An asparagine on a helix near the C terminus sits at the center of this site on the target, an IS30 family transposase from an unclassified Cryobacterium. The binder is a nanobody (VHH). All structures and binding outcomes here come from a model's assessment of each predicted interface, and none is measured.

Target sequence: MKDRPAEADDRQTPGHWAGDMIVGRYSASHIVTLVERHSRLLIAIPLPLGAKSERVIAALIDVFNKLPEPLRRTSTWDRGTEMVRHADFTAATGVPVFFCEAYSPWQRGTNENTNGLLRQYLPKSTDLNLTSATRLEEIVTELNDRPRRALKWQTPHEVYNAAVLASTA

Starting nanobody: QVKLEESGGGLVQAGGSLRLSCAASGRTSSIDETGWFRQTPGKERELVAAINRRGDRTHYADSVKGRFTISRDNAKSTVYLQMNSLKPEDTAVYYCAAVERPLGILYWGPGTQVTVSS

Numbering is sequential along each chain and follows no antibody scheme. The central asparagine is target N161. At the start it hydrogen-bonds to binder D32 and lies against binder E33 and V99. Binder R57 pairs with target E158, binder L103 reaches target I43, K66 and L67, and binder F37, L106 and W108 gather around target T168. Each mutant is made from and compared with the reference, the best design so far.

## Mutant 1: V99E+L103A

V99E+L103A, both in CDR3, is predicted to bind far more weakly than the starting design. In the reference, V99 rests on target N161, V164 and L165, while L103 lies against target I43, K66 and L67 and forms a backbone hydrogen bond with Y160. The mutant cannot be placed reliably. Burying a charge and shortening a hydrophobic side chain could each be costly, but their effects cannot be separated here.

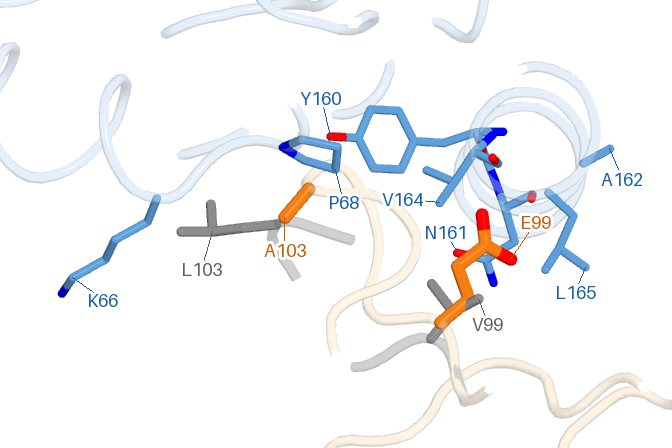
V99E+L103A is laid onto the reference pose, with old side chains gray, new ones orange and target residues, including K66, Y160, N161, V164 and L165, blue. In every panel, a dashed line is a polar contact in that particular model; the text follows the consensus of the predictions, so the two can differ.

## Mutant 2: T34V

T34V, in CDR1, is predicted to improve binding and becomes the reference. Neither threonine nor valine keeps a consistent contact with the target, but binder N52 in CDR2 gains a hydrogen bond to target E158. Replacing a hydroxyl with a methyl may settle the nanobody's own packing and so position the neighboring loop.

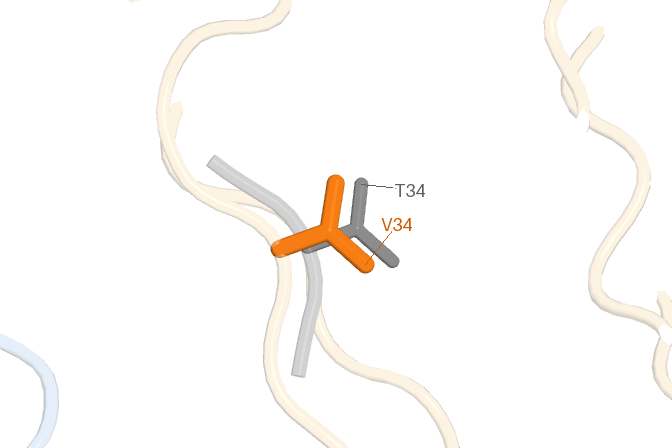
T34V is shown with no target residue close enough to draw.

## Mutant 3: V99A

The calculation strongly disfavors V99A, in CDR3, and the change is dropped. Alanine still meets target N161 but no longer reaches V164 or L165. Target E158 also loses its hydrogen bond with binder N52 and its salt bridge with binder R57. The valine's methyl groups appear to cover a hydrophobic patch on the helix and may steady the interface beyond it.

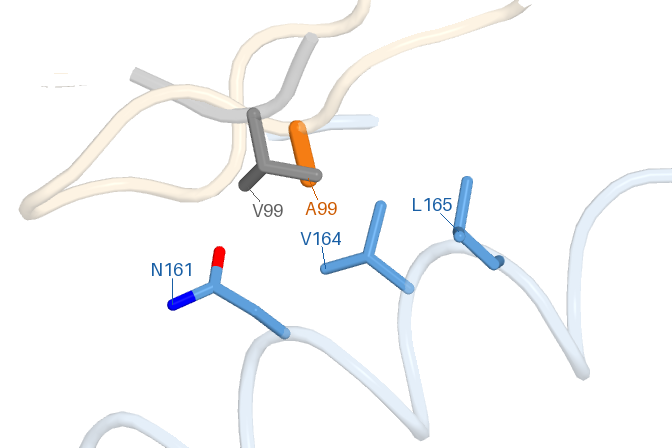
V99A is shown beside target N161, V164 and L165.

## Mutant 4: I105Q+L106I

I105Q+L106I, at the end of CDR3, is predicted to bind better, and both changes are carried forward. I105 only grazes target K66, whereas glutamine settles against it. Position 106 stays on target T168. A long polar side chain plausibly suits a lysine neighbor better than isoleucine does, though neither change is tested alone.

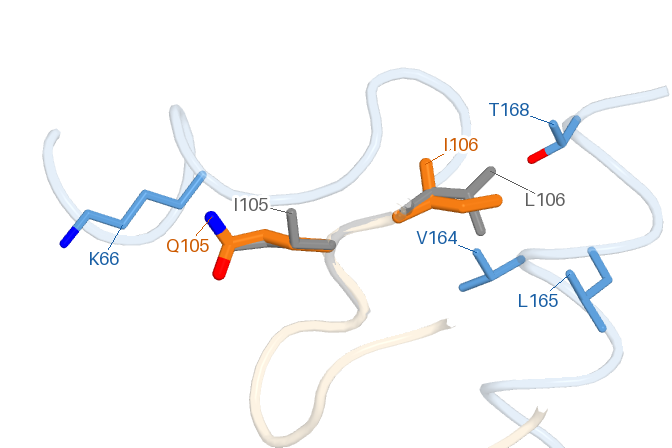
I105Q+L106I appears with target K66, V164, L165 and T168.

## Mutant 5: Q105P

Q105P is predicted to impair binding severely, so glutamine stays. The reference has this CDR3 residue against target K66, but with proline the model finds no dependable arrangement of the complex. Proline restricts the backbone and removes its amide hydrogen, which may distort the loop.

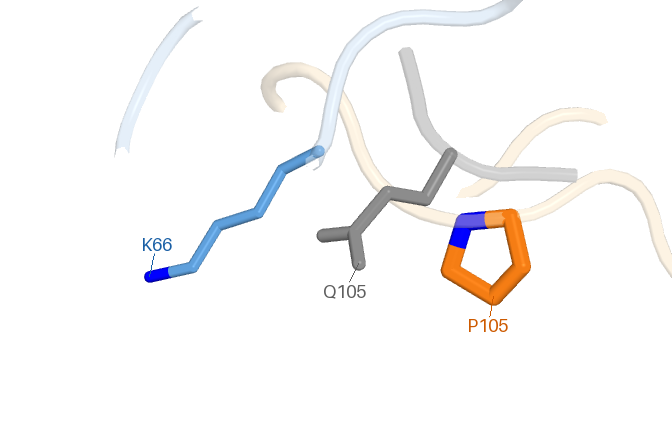
Q105P is drawn next to target K66.

## Mutant 6: E33A

With E33A in CDR1, the nanobody is predicted to bind much more tightly, and this mutant becomes the reference. Glutamate lies against target N161 and L165, while alanine touches only N161. Framework L47 of the binder now reaches target L165, and binder R57 gains contact with target Q154. The likely explanation is that a bulky carboxylate fits poorly beside a leucine, and removing it lets the surfaces close together.

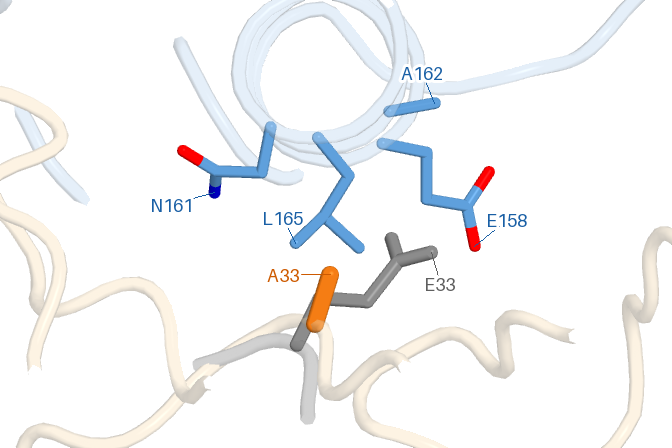
E33A is shown among target E158, N161, A162 and L165.

## Mutant 7: G35T

G35T, at the end of CDR1, is strongly disfavored by the calculation and is not kept. Threonine presses on target L165, which glycine hardly reaches. Binder I106 also gains L165, and binder R57 adds contact with target E158 and a hydrogen bond to the W153 backbone. However, binder D32, F37 and L47 lose their packing on target N161, T168 and L165, respectively. The added bulk seems to take space that L165 needs, shifting the fit.

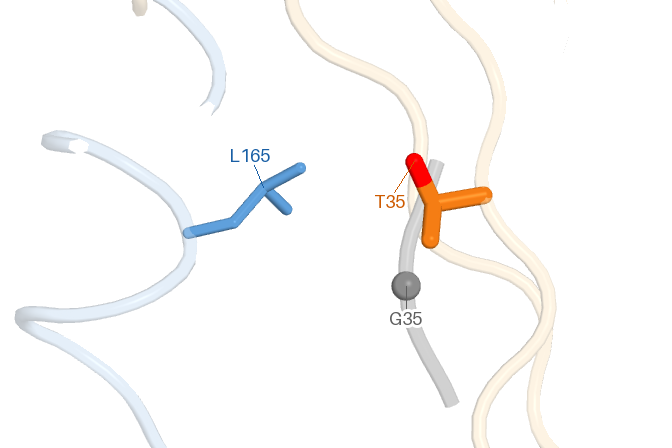
G35T is drawn beside target L165.

## Mutant 8: L103R

L103R, in CDR3, is predicted to bind worse, and leucine remains. Arginine preserves the contacts with target I43 and L67 and the backbone hydrogen bond to Y160, while trading K66 for V63. Its aliphatic stem can partly imitate leucine, but its charged tip is probably ill suited to this largely hydrophobic patch.

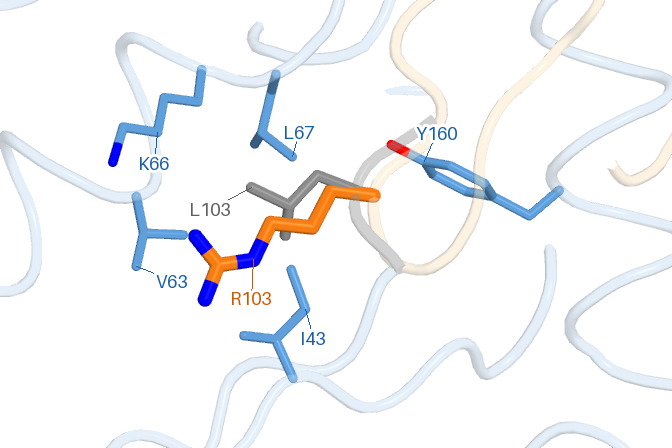
L103R appears with target I43, V63, K66, L67 and Y160.

## Mutant 9: D32S+V99L

Combining changes in CDR1 and CDR3, D32S+V99L is predicted to bind far worse and is discarded. Serine keeps the hydrogen bond to target N161 but lacks the aspartate's packing there. Leucine touches target N161, V164 and L165, as valine does, yet binder N52 loses its hydrogen bond to target E158. Thinner packing at 32, crowding at 99 or both could be responsible.

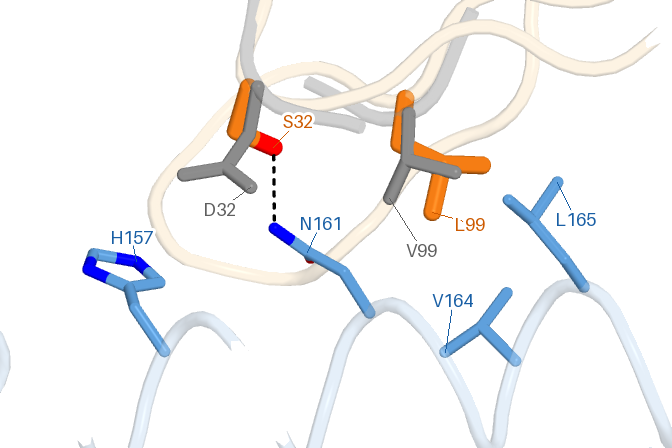
D32S+V99L is shown with target H157, N161, V164 and L165.

## Mutant 10: R57Y

The CDR2 change R57Y is predicted to impair binding, leaving the reference as it is. Arginine lies along target Q154 and forms a salt bridge with E158, whereas tyrosine finds no lasting partner. The contact of binder L47 with target L165 disappears too, as does the hydrogen bond from binder N52 to E158. Losing the positive charge opposite the glutamate is the likely cause.

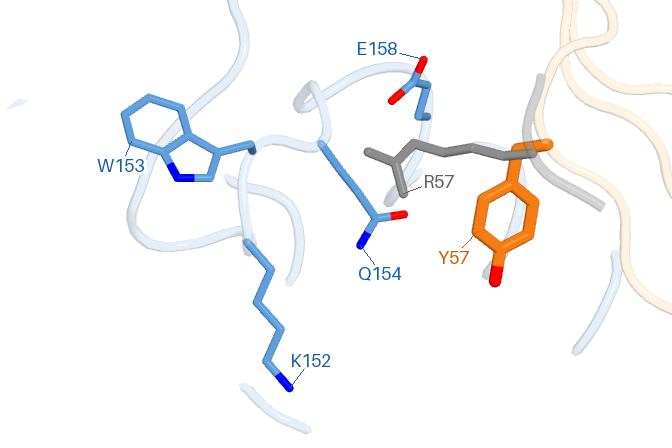
R57Y is drawn near target K152, W153, Q154 and E158.

## Mutant 11: L103D+G104D

The calculation heavily disfavors L103D+G104D, in CDR3, and neither change is retained. In the reference, L103 covers target I43, K66 and L67, and G104 skims target P68, Y160, N161 and V164. The mutant has no trustworthy placement. Adjacent carboxylates would probably shed water at considerable cost against this mostly nonpolar surface, though the share of each is unknown.

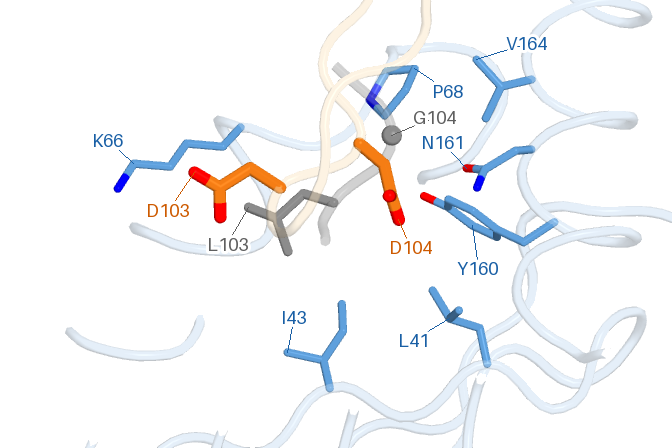
L103D+G104D is laid onto the reference pose near target L41, I43, K66, P68, Y160, N161 and V164.

## Mutant 12: R101H

R101H, also in CDR3, is predicted to bind more weakly, so arginine stays. In the reference, R101 forms a salt bridge with target D145 and both hydrogen-bonds to and rests on H157. Histidine merely brushes H157. Binder D32 also loses its packing on target N161, while binder I106 gains target V164. A shorter, mostly neutral side chain apparently cannot replace the arginine's reach and charge.

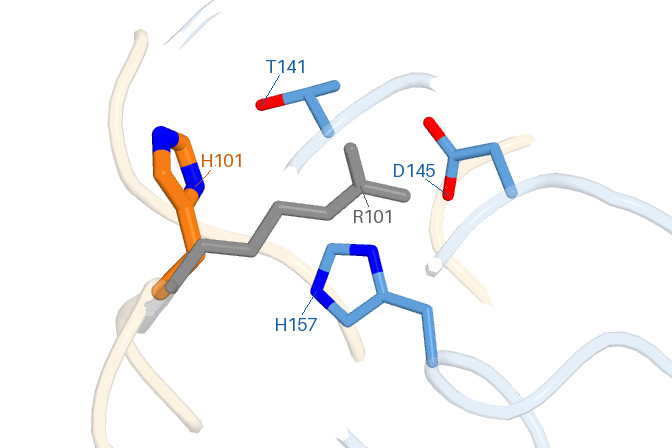
R101H appears with target T141, D145 and H157.

## Mutant 13: I106V

I106V leaves predicted binding about the same, and the reference keeps isoleucine. The firm contact of this CDR3 residue with target T168 gives way to glancing ones with V164 and T168. The extra carbon of isoleucine seems to contribute little.

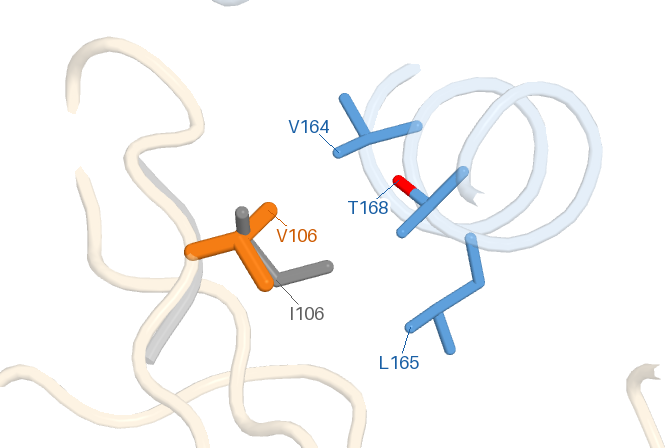
I106V is shown beside target V164, L165 and T168.

## Mutant 14: V99S+G104A

The CDR3 pair V99S+G104A is predicted to bind much worse and is set aside. Serine hydrogen-bonds to target N161 but gives up V164 and L165, while alanine makes fuller contact than glycine with Y160, N161 and V164. Binder R54 gains a salt bridge to target E158, and binder I106 moves from T168 to V164 and L165. Framework F37 and L47 lose target T168 and L165, respectively. The result agrees with V99A in suggesting a need for hydrophobic cover, although the added methyl at 104 may also displace the helix.

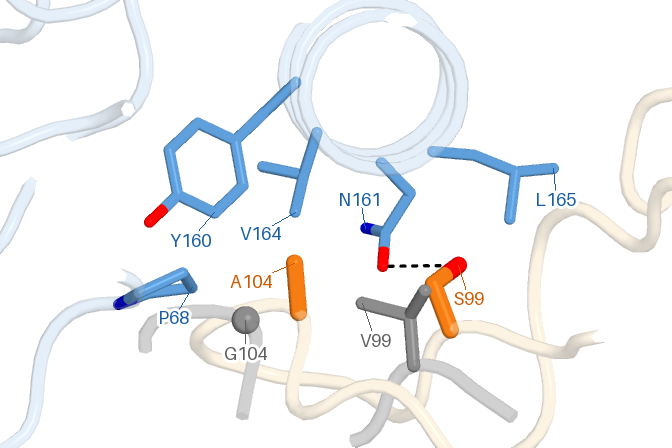
V99S+G104A is drawn with target P68, Y160, N161, V164 and L165.

## Mutant 15: R57K

The calculation is essentially indifferent to R57K, in CDR2, and arginine is kept. Lysine preserves the salt bridge with target E158 and lies against that residue in place of Q154. Taken with R57Y, this suggests that positive charge matters more here than the particular shape of arginine.

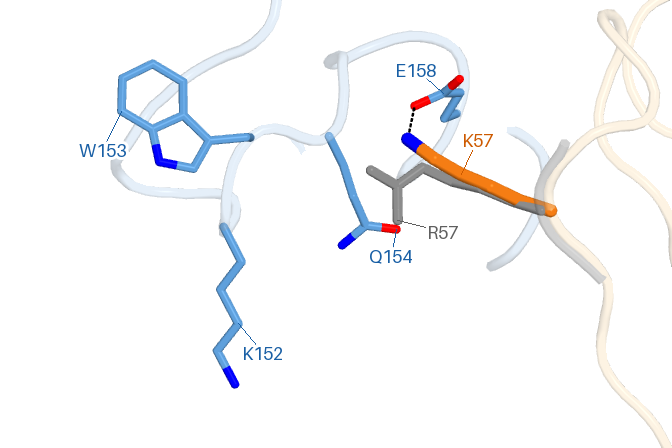
R57K appears near target K152, W153, Q154 and E158.

## Mutant 16: N52Q

N52Q, in CDR2, makes no clear difference to predicted binding and is not adopted. Asparagine hydrogen-bonds to target E158. The longer glutamine rests on E158 and hydrogen-bonds to its backbone and to target N161, while binder V99 loses contact with N161. The gains and the loss may roughly cancel.

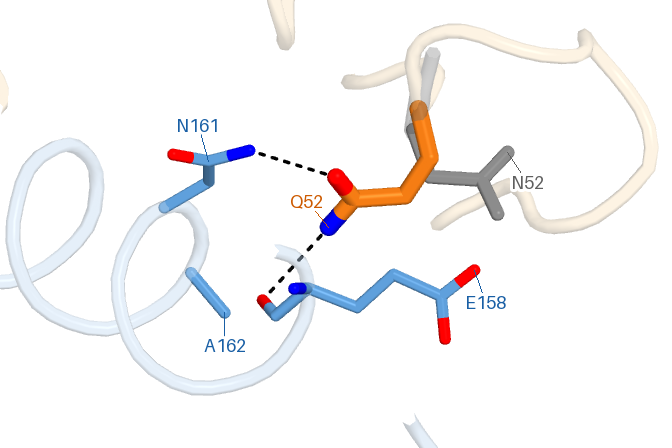
N52Q is shown with target E158, N161 and A162.

## Mutant 17: G35E+P102W

G35E+P102W is predicted to impair binding greatly, and the reference stands. Beforehand, G35 in CDR1 lies just within reach of target L165, and P102 in CDR3 lightly touches target L41. The mutant's position is too uncertain to assign contacts. Glutamate may crowd L165, as threonine seems to, and tryptophan may reshape the loop, but neither effect is isolated.

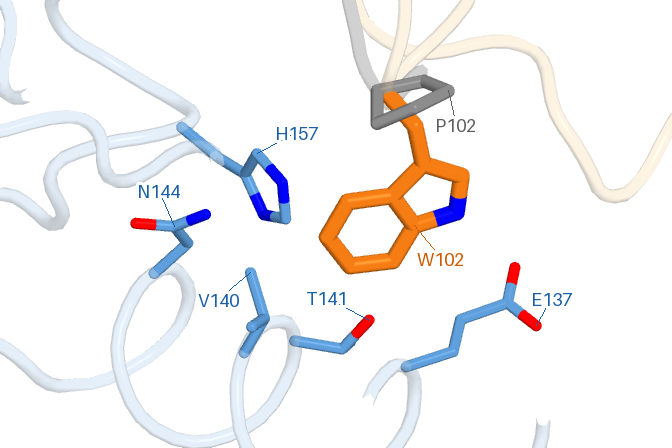
P102W is laid onto the reference pose near target E137, V140, T141, N144 and H157.

## The final design

The best design overall is mutant 6, which carries E33A+T34V+I105Q+L106I. It is predicted to bind far better than the starting nanobody, and its interface is modelled with confidence.

Final nanobody: QVKLEESGGGLVQAGGSLRLSCAASGRTSSIDAVGWFRQTPGKERELVAAINRRGDRTHYADSVKGRFTISRDNAKSTVYLQMNSLKPEDTAVYYCAAVERPLGQIYWGPGTQVTVSS

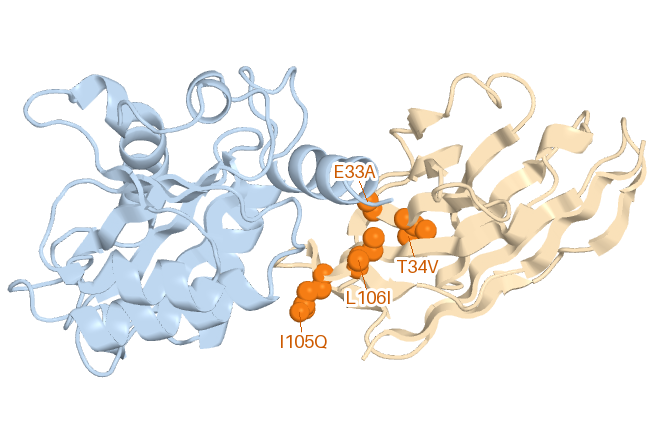
The whole final complex shows the target in pale blue and the binder in pale orange, with side chains that differ from the start as orange spheres.

## What the target wants

The predictions favor close hydrophobic cover of the target helix bearing N161, V164 and L165. Valine at binder position 99 supplies it: alanine is strongly disfavored, as are glutamate, leucine and serine, though those three appear only alongside other changes. Binder D32 hydrogen-bonds to N161, and framework F37, R45, L47 and W108 extend the cover over target L165, T168 and A169. On the neighboring patch at target I43 and L67, leucine is preferred to arginine at binder position 103.

Around this core, the calculation favors long, positively charged side chains opposite the target's acids: arginine or lysine at binder position 57 for E158, and arginine at 101 for D145 and the adjacent H157. Near target L165 it prefers small binder residues, alanine at 33 and glycine at 35, with valine at 34 apparently helping indirectly. Asparagine or glutamine serves at 52, and glutamine at 105 does well with either isoleucine or valine at 106.

The predictions argue against acidic side chains facing the hydrophobic patches, added bulk at 35, proline at 105 and the loss of either salt bridge. New contacts alone are a poor guide, since mutants that gain some while loosening the existing fit around the helix can be predicted to bind far worse.